# Designing a nanobody against acylphosphatase

A phenylalanine sits beside a histidine in a loop of acylphosphatase from Eubacteriales. Together with a glycine-rich loop and a helix bearing arginines and tyrosines, it forms the site approached by our binder, a 117-residue nanobody.

Target sequence: MVIRKHYYVDGRVQGVGFRYRAYYVAQNYGLTGYAINLDDGRVELEVQGEQALVDSFLDKVEEGHFIRIDSFEARSMPVNPDDNQFYID

Starting nanobody: QVQLQESGGGLVQPGGSLRLSCAASGSFSSRFVMGWYRQAPGKQRELVAAIDPEGDTDYADSVKGRFTISRDNAKNTVYLQMNSLKPEDTAVYYCTAFNFFSDESYWGQGTQVTVSS

Modelled complex:
């Protein structure tokens, strides 16, 4: 089942390779979406794909050596069938 | 295989400064997050500072405003400028790197920093 989620992620998530790791995990899991740094120190991301992989996404990203997720806000989103990339900014 | 070699540790008086260097060699890539961890006797290893390939940084609260991390991608080297040193900064400092294209992490052997009268 394909799902899409939107997150705001707080913690040790900027300057520590979070967006680059998110890209790597997304490529390996076949997920689409994006990750961007916000001015308030959080990362905004959306991930779309197979439900079990979307649901495990943040845990896999947090395996990154320097990354620590302290909290996040999650929201379900409509699937976008035209979305075929994961990008970072 | 990436190898990390630290230098610049030593004995310094409170209020003094040291600059640590970490040279990376082997199959190193500028796609690594680089940083410093430290471990004092009887304590767990803790993050001091990290820097990503774009130069964005993160610091432990206990060192903010006193320590500065930087990297020179042309030399494959990361630096830690440590100012206003306190006895509480006494620890072994480890250079470390993480390849975000893989789950590979690398550690140096550590360099001792001792802040004492």
């Amino acid at each position: 089942m394909v799902i899409r989620k939107h997150y705001y992620v707080d913690g040790r998530v900027q300057g520590v390779g979070f967006r680059y790791r998110a890209y790597y995990v997304a490529q390996n899991y076949g997920l689409t979406g994006y990750a961007i740094n916000l001015d308030d120190g959080r990362v905004e991301l959306e991930v779309q794909g197979e439900q079990a992989l979307v649901d495990s996404f943040l845990d896999k990203v947090e395996e990154g050596h320097f990354i620590r997720i302290d909290s996040f806000e999650a929201r379900s989103m409509p699937v976008n069938p035209d979305d075929n990339q994961f990008y970072i900014d | 295989q990436v190898q990390l070699q630290e230098s610049g540790g030593g004995l310094v008086q409170p209020g003094g400064s040291l600059r640590l260097s970490c040279a990376a060699s082997g199959s190193f890539s500028s796609r690594f997050v680089m940083g410093w961890y430290r471990q004092a006797p009887g304590k767990q290893r803790e993050l001091v500072a990290a820097i990503d390939p774009e130069g964005d940084t993160d610091y432990a609260d206990s060192v903010k405003g006193r320590f500065t991390i930087s990297r020179d991608n042309a030399k494959n080297t990361v630096y830690l400028q440590m100012n206003s040193l306190k006895p509480e900064d006494t620890a072994v400092y480890y250079c470390t790197a993480f390849n975000f294209f893989s789950d590979e992490s690398y550690w140096g052997q550590g360099t001792q920093v001792t802040v004492s009268s």

Every structure here is computed, and every verdict on binding comes from a prediction about the interface, not a measurement. Numbering runs sequentially along each chain, without an antibody scheme. "Position" always refers to the binder, while names such as F66, that phenylalanine, belong to the target unless marked otherwise. Each trial changes the parent, the best design so far.

## 1. Position 58

In CDR2, an aspartate rests against the target's R12. What happens with D to N at position 58?

The change is expected to help, and this design becomes the parent. Asparagine keeps R12, reaches V16 and hydrogen-bonds to the backbone of Q14. Its amide can donate a hydrogen bond where a carboxylate cannot, which probably suits this loop.

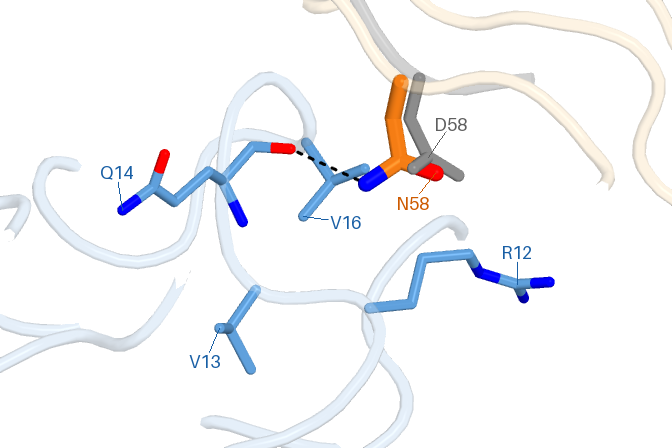
D to N at position 58 near the target's R12, Q14 and V16, with the old side chain gray, the new orange and the target blue. These views use one predicted model apiece and draw its polar contacts as dashes; the text follows the consensus of the predictions, so the two can differ.

## 2. Positions 52 and 56

Both CDR2 aspartates form salt bridges with R19, and position 52 also touches G15 and Y20. How do D to G at position 52 and D to Y at position 56 fare?

The pair underperforms in silico and is dropped. Glycine only grazes G15, and tyrosine merely brushes G15, R19 and N37. Leaving R19 without these charged partners is the likely cost.

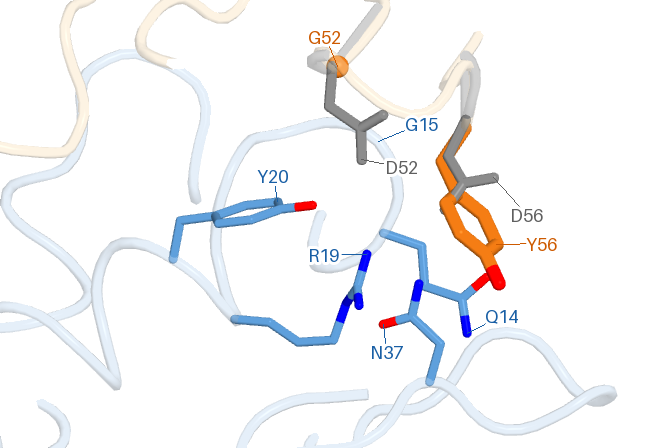
D to G at position 52 and D to Y at position 56, near the target's G15, R19, Y20 and N37.

## 3. Positions 33 and 50

A CDR1 valine lies against V16 and F66, and a CDR2 alanine against F66. What follows from V to T at position 33 with A to P at position 50?

A predicted loss, so the parent stays. Both new residues touch V16 and F66, but the binder's framework Y37 loses its hydrogen bonds to R12 and the H65 backbone. Proline may distort its strand, though the two changes cannot be separated here.

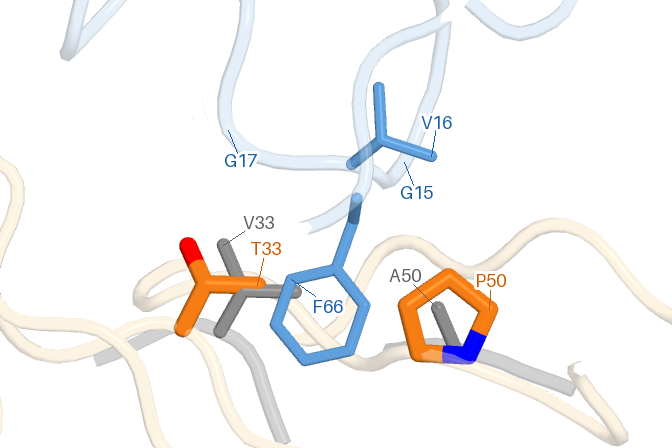
V to T at position 33 and A to P at position 50, near the target's V16 and F66.

## 4. Positions 54 and 100

A CDR2 glutamate pairs with R19 and hydrogen-bonds to Y20, while a CDR3 phenylalanine leans on Y20 and R21. What about E to S at position 54 and F to P at position 100?

This design outperforms the parent in silico and replaces it. Serine hydrogen-bonds to R19 and Y20, adding a backbone bond to Y20, and proline keeps the phenylalanine's partners. A compact polar group may fit better, or proline may steady CDR3, offsetting the bond lost between the binder's Y37 and the target's H65.

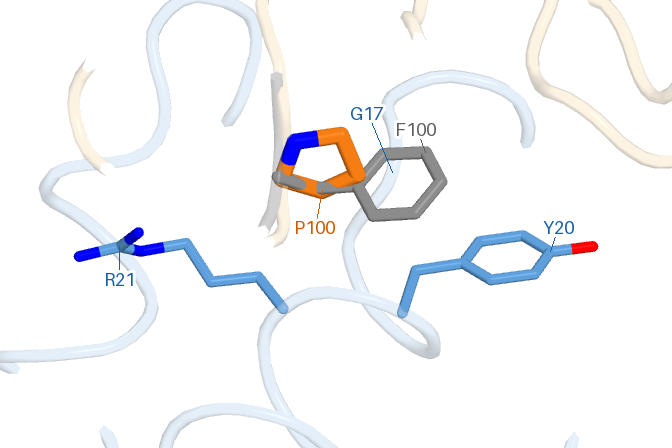
F to P at position 100, beside the target's G17, Y20 and R21.

## 5. Position 105

This CDR3 serine touches H65. Does S to T at position 105 matter?

The prediction is essentially unchanged, and the parent is kept. Threonine also touches H65, so its extra methyl seems tolerated without adding much.

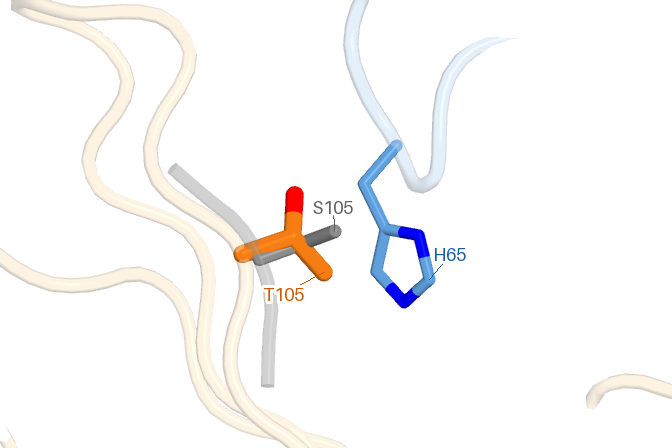
S to T at position 105, beside the target's H65.

## 6. Positions 56 and 100

The aspartate pairs with R19 and hydrogen-bonds to N37, and the proline meets Y20 and R21. Where do D to Q at position 56 and P to E at position 100 lead?

They are expected to hurt and are set aside. Glutamine hydrogen-bonds to R19 and N37 but carries no charge, and glutamate contacts G17, Y20 and R21 without forming a salt bridge. Position 52 also loses its bridge to R19, and position 54 its bonds to Y20, suggesting a loosened CDR2.

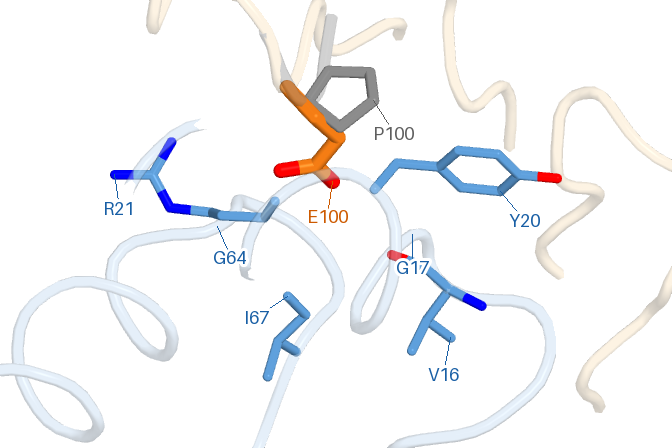
P to E at position 100, near the target's G17, Y20 and R21.

## 7. Positions 33, 99 and 101

The valine touches V16 and F66. In CDR3, an asparagine has no lasting target contact, and a phenylalanine meets Y20 and Y24, with a backbone hydrogen bond to Y24. What comes of V to T at position 33, N to D at position 99 and F to V at position 101?

The result is a predicted gain, and all three are carried forward. Threonine keeps the same partners, aspartate stays clear of the target, and the new valine touches only Y24. The binder's Y37 regains its bond to the H65 backbone, but the contacts do not reveal which change is responsible.

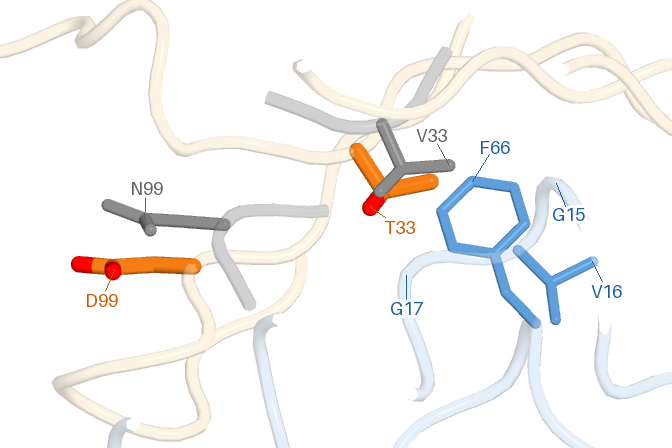
V to T at position 33 and N to D at position 99, shown with the target's V16 and F66.

## 8. Positions 33 and 58

The threonine sits on V16 and F66, while the asparagine bonds to the Q14 backbone and touches G15 and V16. What if we make T to V at position 33 and N to D at position 58?

The predicted loss is large, and the parent stands. Valine keeps the same contacts, but aspartate retains only V16, and position 103 loses its salt bridge to K60. Given trial 1, the missing amide is the stronger suspect.

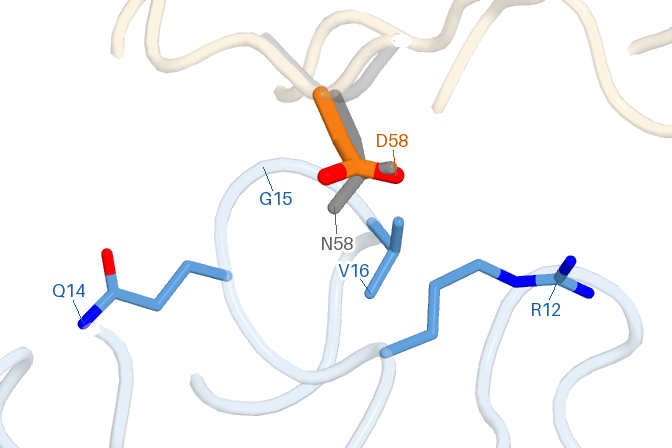
N to D at position 58, near the target's Q14, G15 and V16.

## 9. Position 54

The serine hydrogen-bonds to R19 and, through backbone, to Y20. How does S to Y at position 54 compare?

It underperforms in silico, so serine stays. Tyrosine lies against Y20 without either bond, and position 56 lets go of N37. Ring packing apparently cannot replace these polar links.

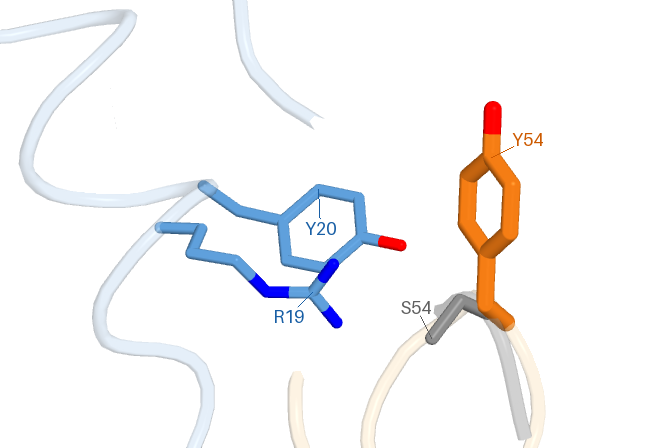
S to Y at position 54, beside the target's R19 and Y20.

## 10. Position 50

The alanine contacts F66. What does A to F at position 50 do?

It is expected to hurt badly and is discarded. The new ring touches F66, but the binder's Y37 loses its hold on R12 and H65. The added bulk probably displaces the target's loop.

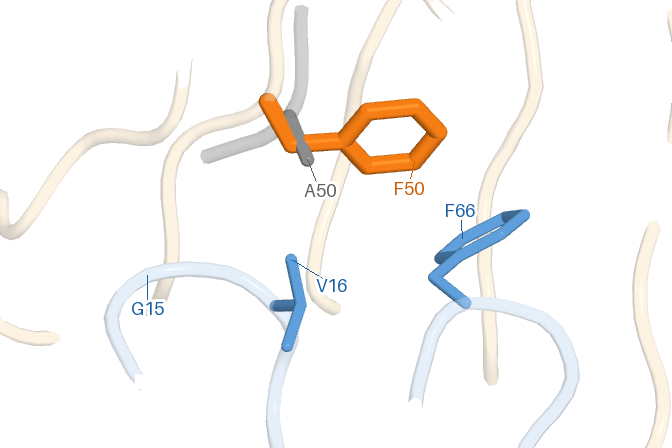
A to F at position 50, near the target's V16 and F66.

## 11. Position 50

Starting from the same alanine against F66, what about A to L at position 50?

This is a predicted loss, milder than with phenylalanine, and alanine remains. Leucine reaches V16 as well as F66, yet the binder's Y37 loses the same contacts. Proline also came with the loss of those hydrogen bonds, so space here seems tight.

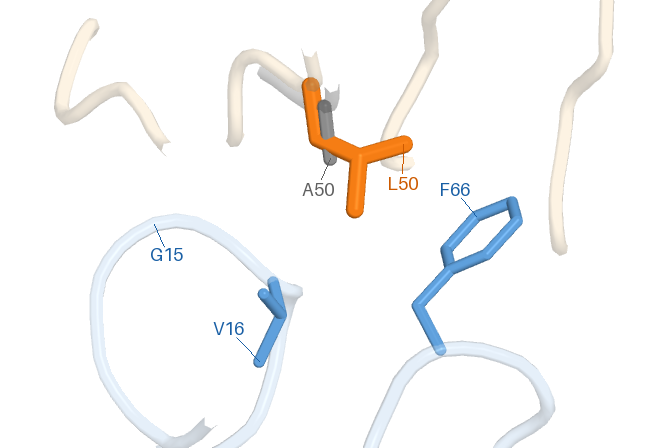
A to L at position 50, near the target's V16 and F66.

## 12. Positions 54 and 58

The serine bonds to R19 and Y20, and the asparagine to the Q14 backbone. How do S to K at position 54 and N to T at position 58 turn out?

The parent outperforms this variant in silico and is retained. Lysine puts a positive charge near R19, and threonine touches only V16. Repulsion and the missing Q14 bond could each contribute.

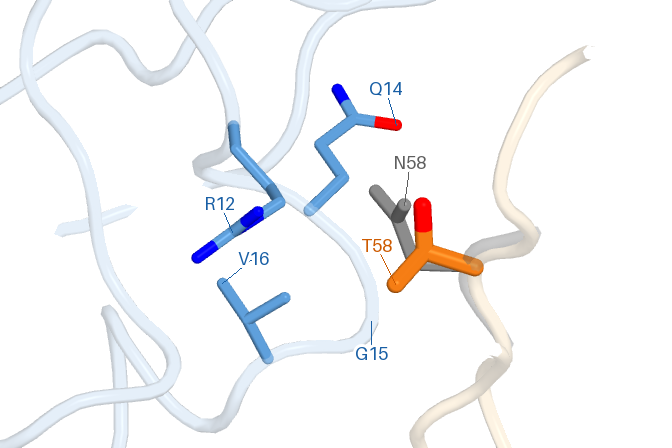
N to T at position 58, near the target's Q14, G15 and V16.

## 13. Position 35

This CDR1 glycine makes only glancing contact with F66. What is the effect of G to A at position 35?

The change is expected to hurt, so glycine stays. Alanine presses on F66, but the binder's L47 loses that ring and its Y37 loses the bonds to R12 and H65. Glycine probably leaves room that F66 needs.

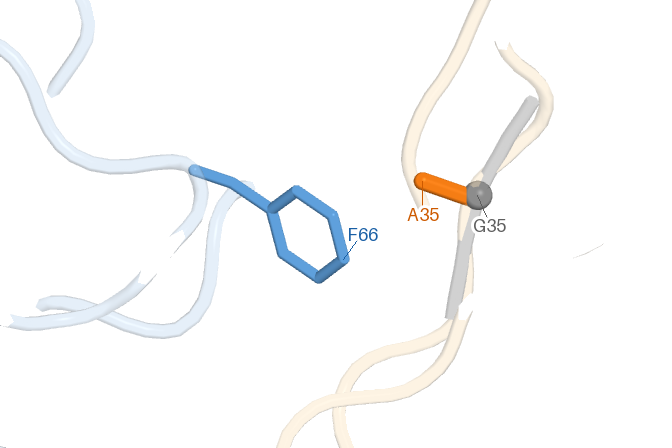
G to A at position 35, beside the target's F66.

## 14. Positions 96 and 103

In CDR3, a threonine hydrogen-bonds to H65 and touches F66, while an aspartate bridges to R21 and K60 despite lying near the like-charged E63. What follows from T to F at position 96 and D to W at position 103?

A large predicted loss leaves the parent in place. Tryptophan contacts R21, E63 and I67 and bonds to the E63 backbone, but the salt bridges are gone. Phenylalanine touches F66 without bonding to H65, and positions 33 and 50 lose F66. Both crowding and lost charge are plausible causes.

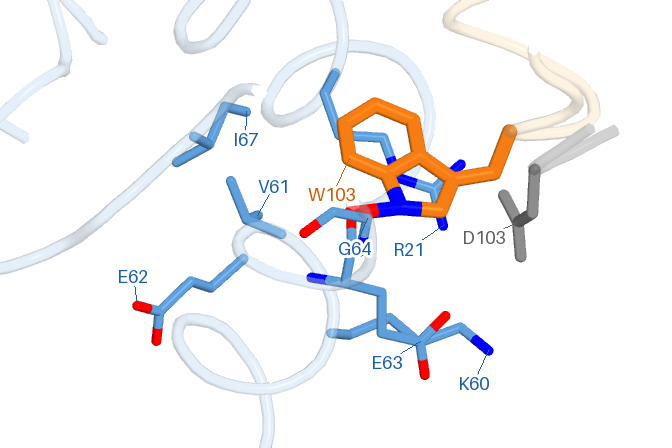
D to W at position 103, near the target's R21, K60, E63 and I67.

## 15. Positions 53, 54 and 103

A CDR2 proline rests on Y20, the serine bonds to R19 and Y20, and the aspartate pairs with R21 and K60. What happens with P to R at position 53, S to Q at position 54 and D to W at position 103?

The variant underperforms by a wide margin in silico and is dropped. Arginine keeps Y20, glutamine bonds to R19 and Y20, and tryptophan lies across R21, Y24 and K60. The lost salt bridges, shared with trial 14, are a likely cause, though never tested alone.

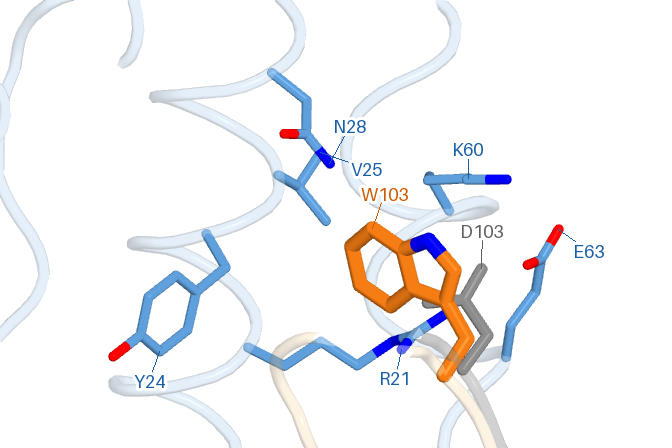
D to W at position 103, near the target's R21, Y24 and K60.

## 16. Positions 35, 96 and 103

The glycine grazes F66, the threonine meets H65 and F66, and the aspartate pairs with R21 and K60. What of G to S at position 35, T to S at position 96 and D to K at position 103?

They are expected to hurt severely, and the parent is kept. The complex has no reliable predicted arrangement, so new contacts cannot be read. Lysine might repel R21 and K60, and a side chain at position 35 might crowd F66.

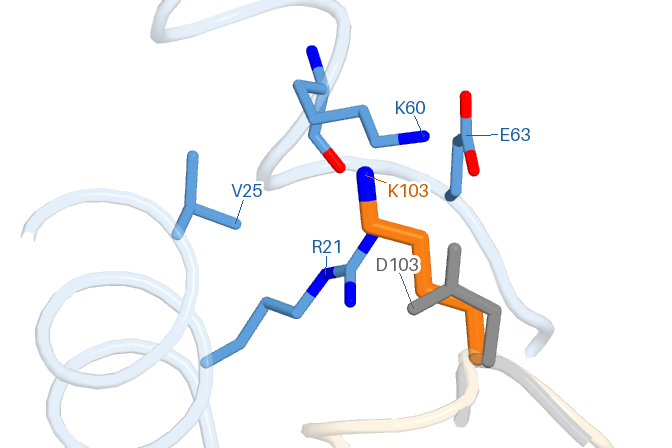
D to K at position 103, with the variant laid onto the earlier design's pose near the target's R21, K60 and E63.

## 17. Positions 34 and 35

In CDR1, a methionine and the glycine each just brush F66. How do M to F at position 34 and G to I at position 35 fare?

The pair brings a large predicted loss and is not kept. Phenylalanine makes no lasting target contact. Isoleucine touches F66, while position 33 loses that ring and the binder's Y37 loses its bonds to R12 and H65. The resemblance to trial 13 suggests crowding at position 35.

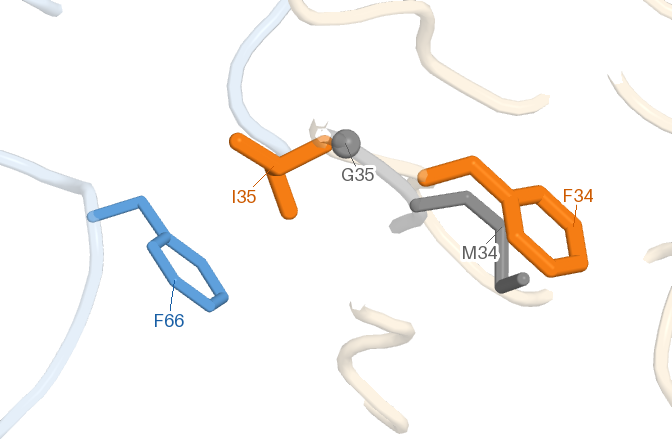
M to F at position 34 and G to I at position 35, beside the target's F66.

## What this target wants from a binder

The best design comes from trial 7. It carries the binder's T33, S54, N58, D99, P100 and V101, has a confidently modelled interface, and far outperforms the starting nanobody in silico.

Final nanobody: QVQLQESGGGLVQPGGSLRLSCAASGSFSSRFTMGWYRQAPGKQRELVAAIDPSGDTNYADSVKGRFTISRDNAKNTVYLQMNSLKPEDTAVYYCTAFDPVSDESYWGQGTQVTVSS

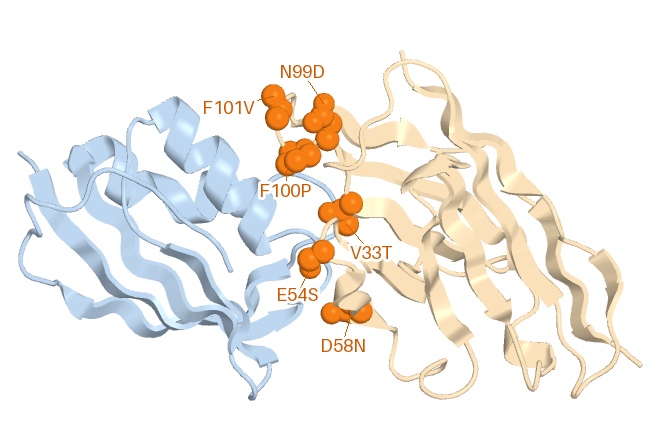
The whole final complex, with the target pale blue, the binder pale orange and side chains that differ from the start as orange spheres.

Around the target's F66 and H65, the predictions favor leaving room: glycine at position 35 and alanine at 50, with threonine at 96 in the best design. The binder's Y37, L47, F98 and W107 complete this patch, though none was varied. Added bulk at positions 35 and 50 repeatedly costs the binder's Y37 its hydrogen bonds.

Along the target's Q14 to Y20, they favor an amide at position 58 for the Q14 backbone, aspartates at 52 and 56 for R19, and a small polar serine at 54. Aspartate at position 103 is the preferred partner for R21 and K60, although these acidic residues were only ever replaced alongside other changes. Proline and valine at positions 100 and 101 suffice against R21 and Y24, and position 105 accepts serine or threonine.

The predictions argue against crowding F66, placing positive charge beside R19, R21 or K60, and trading salt bridges or hydrogen bonds for large aromatic rings.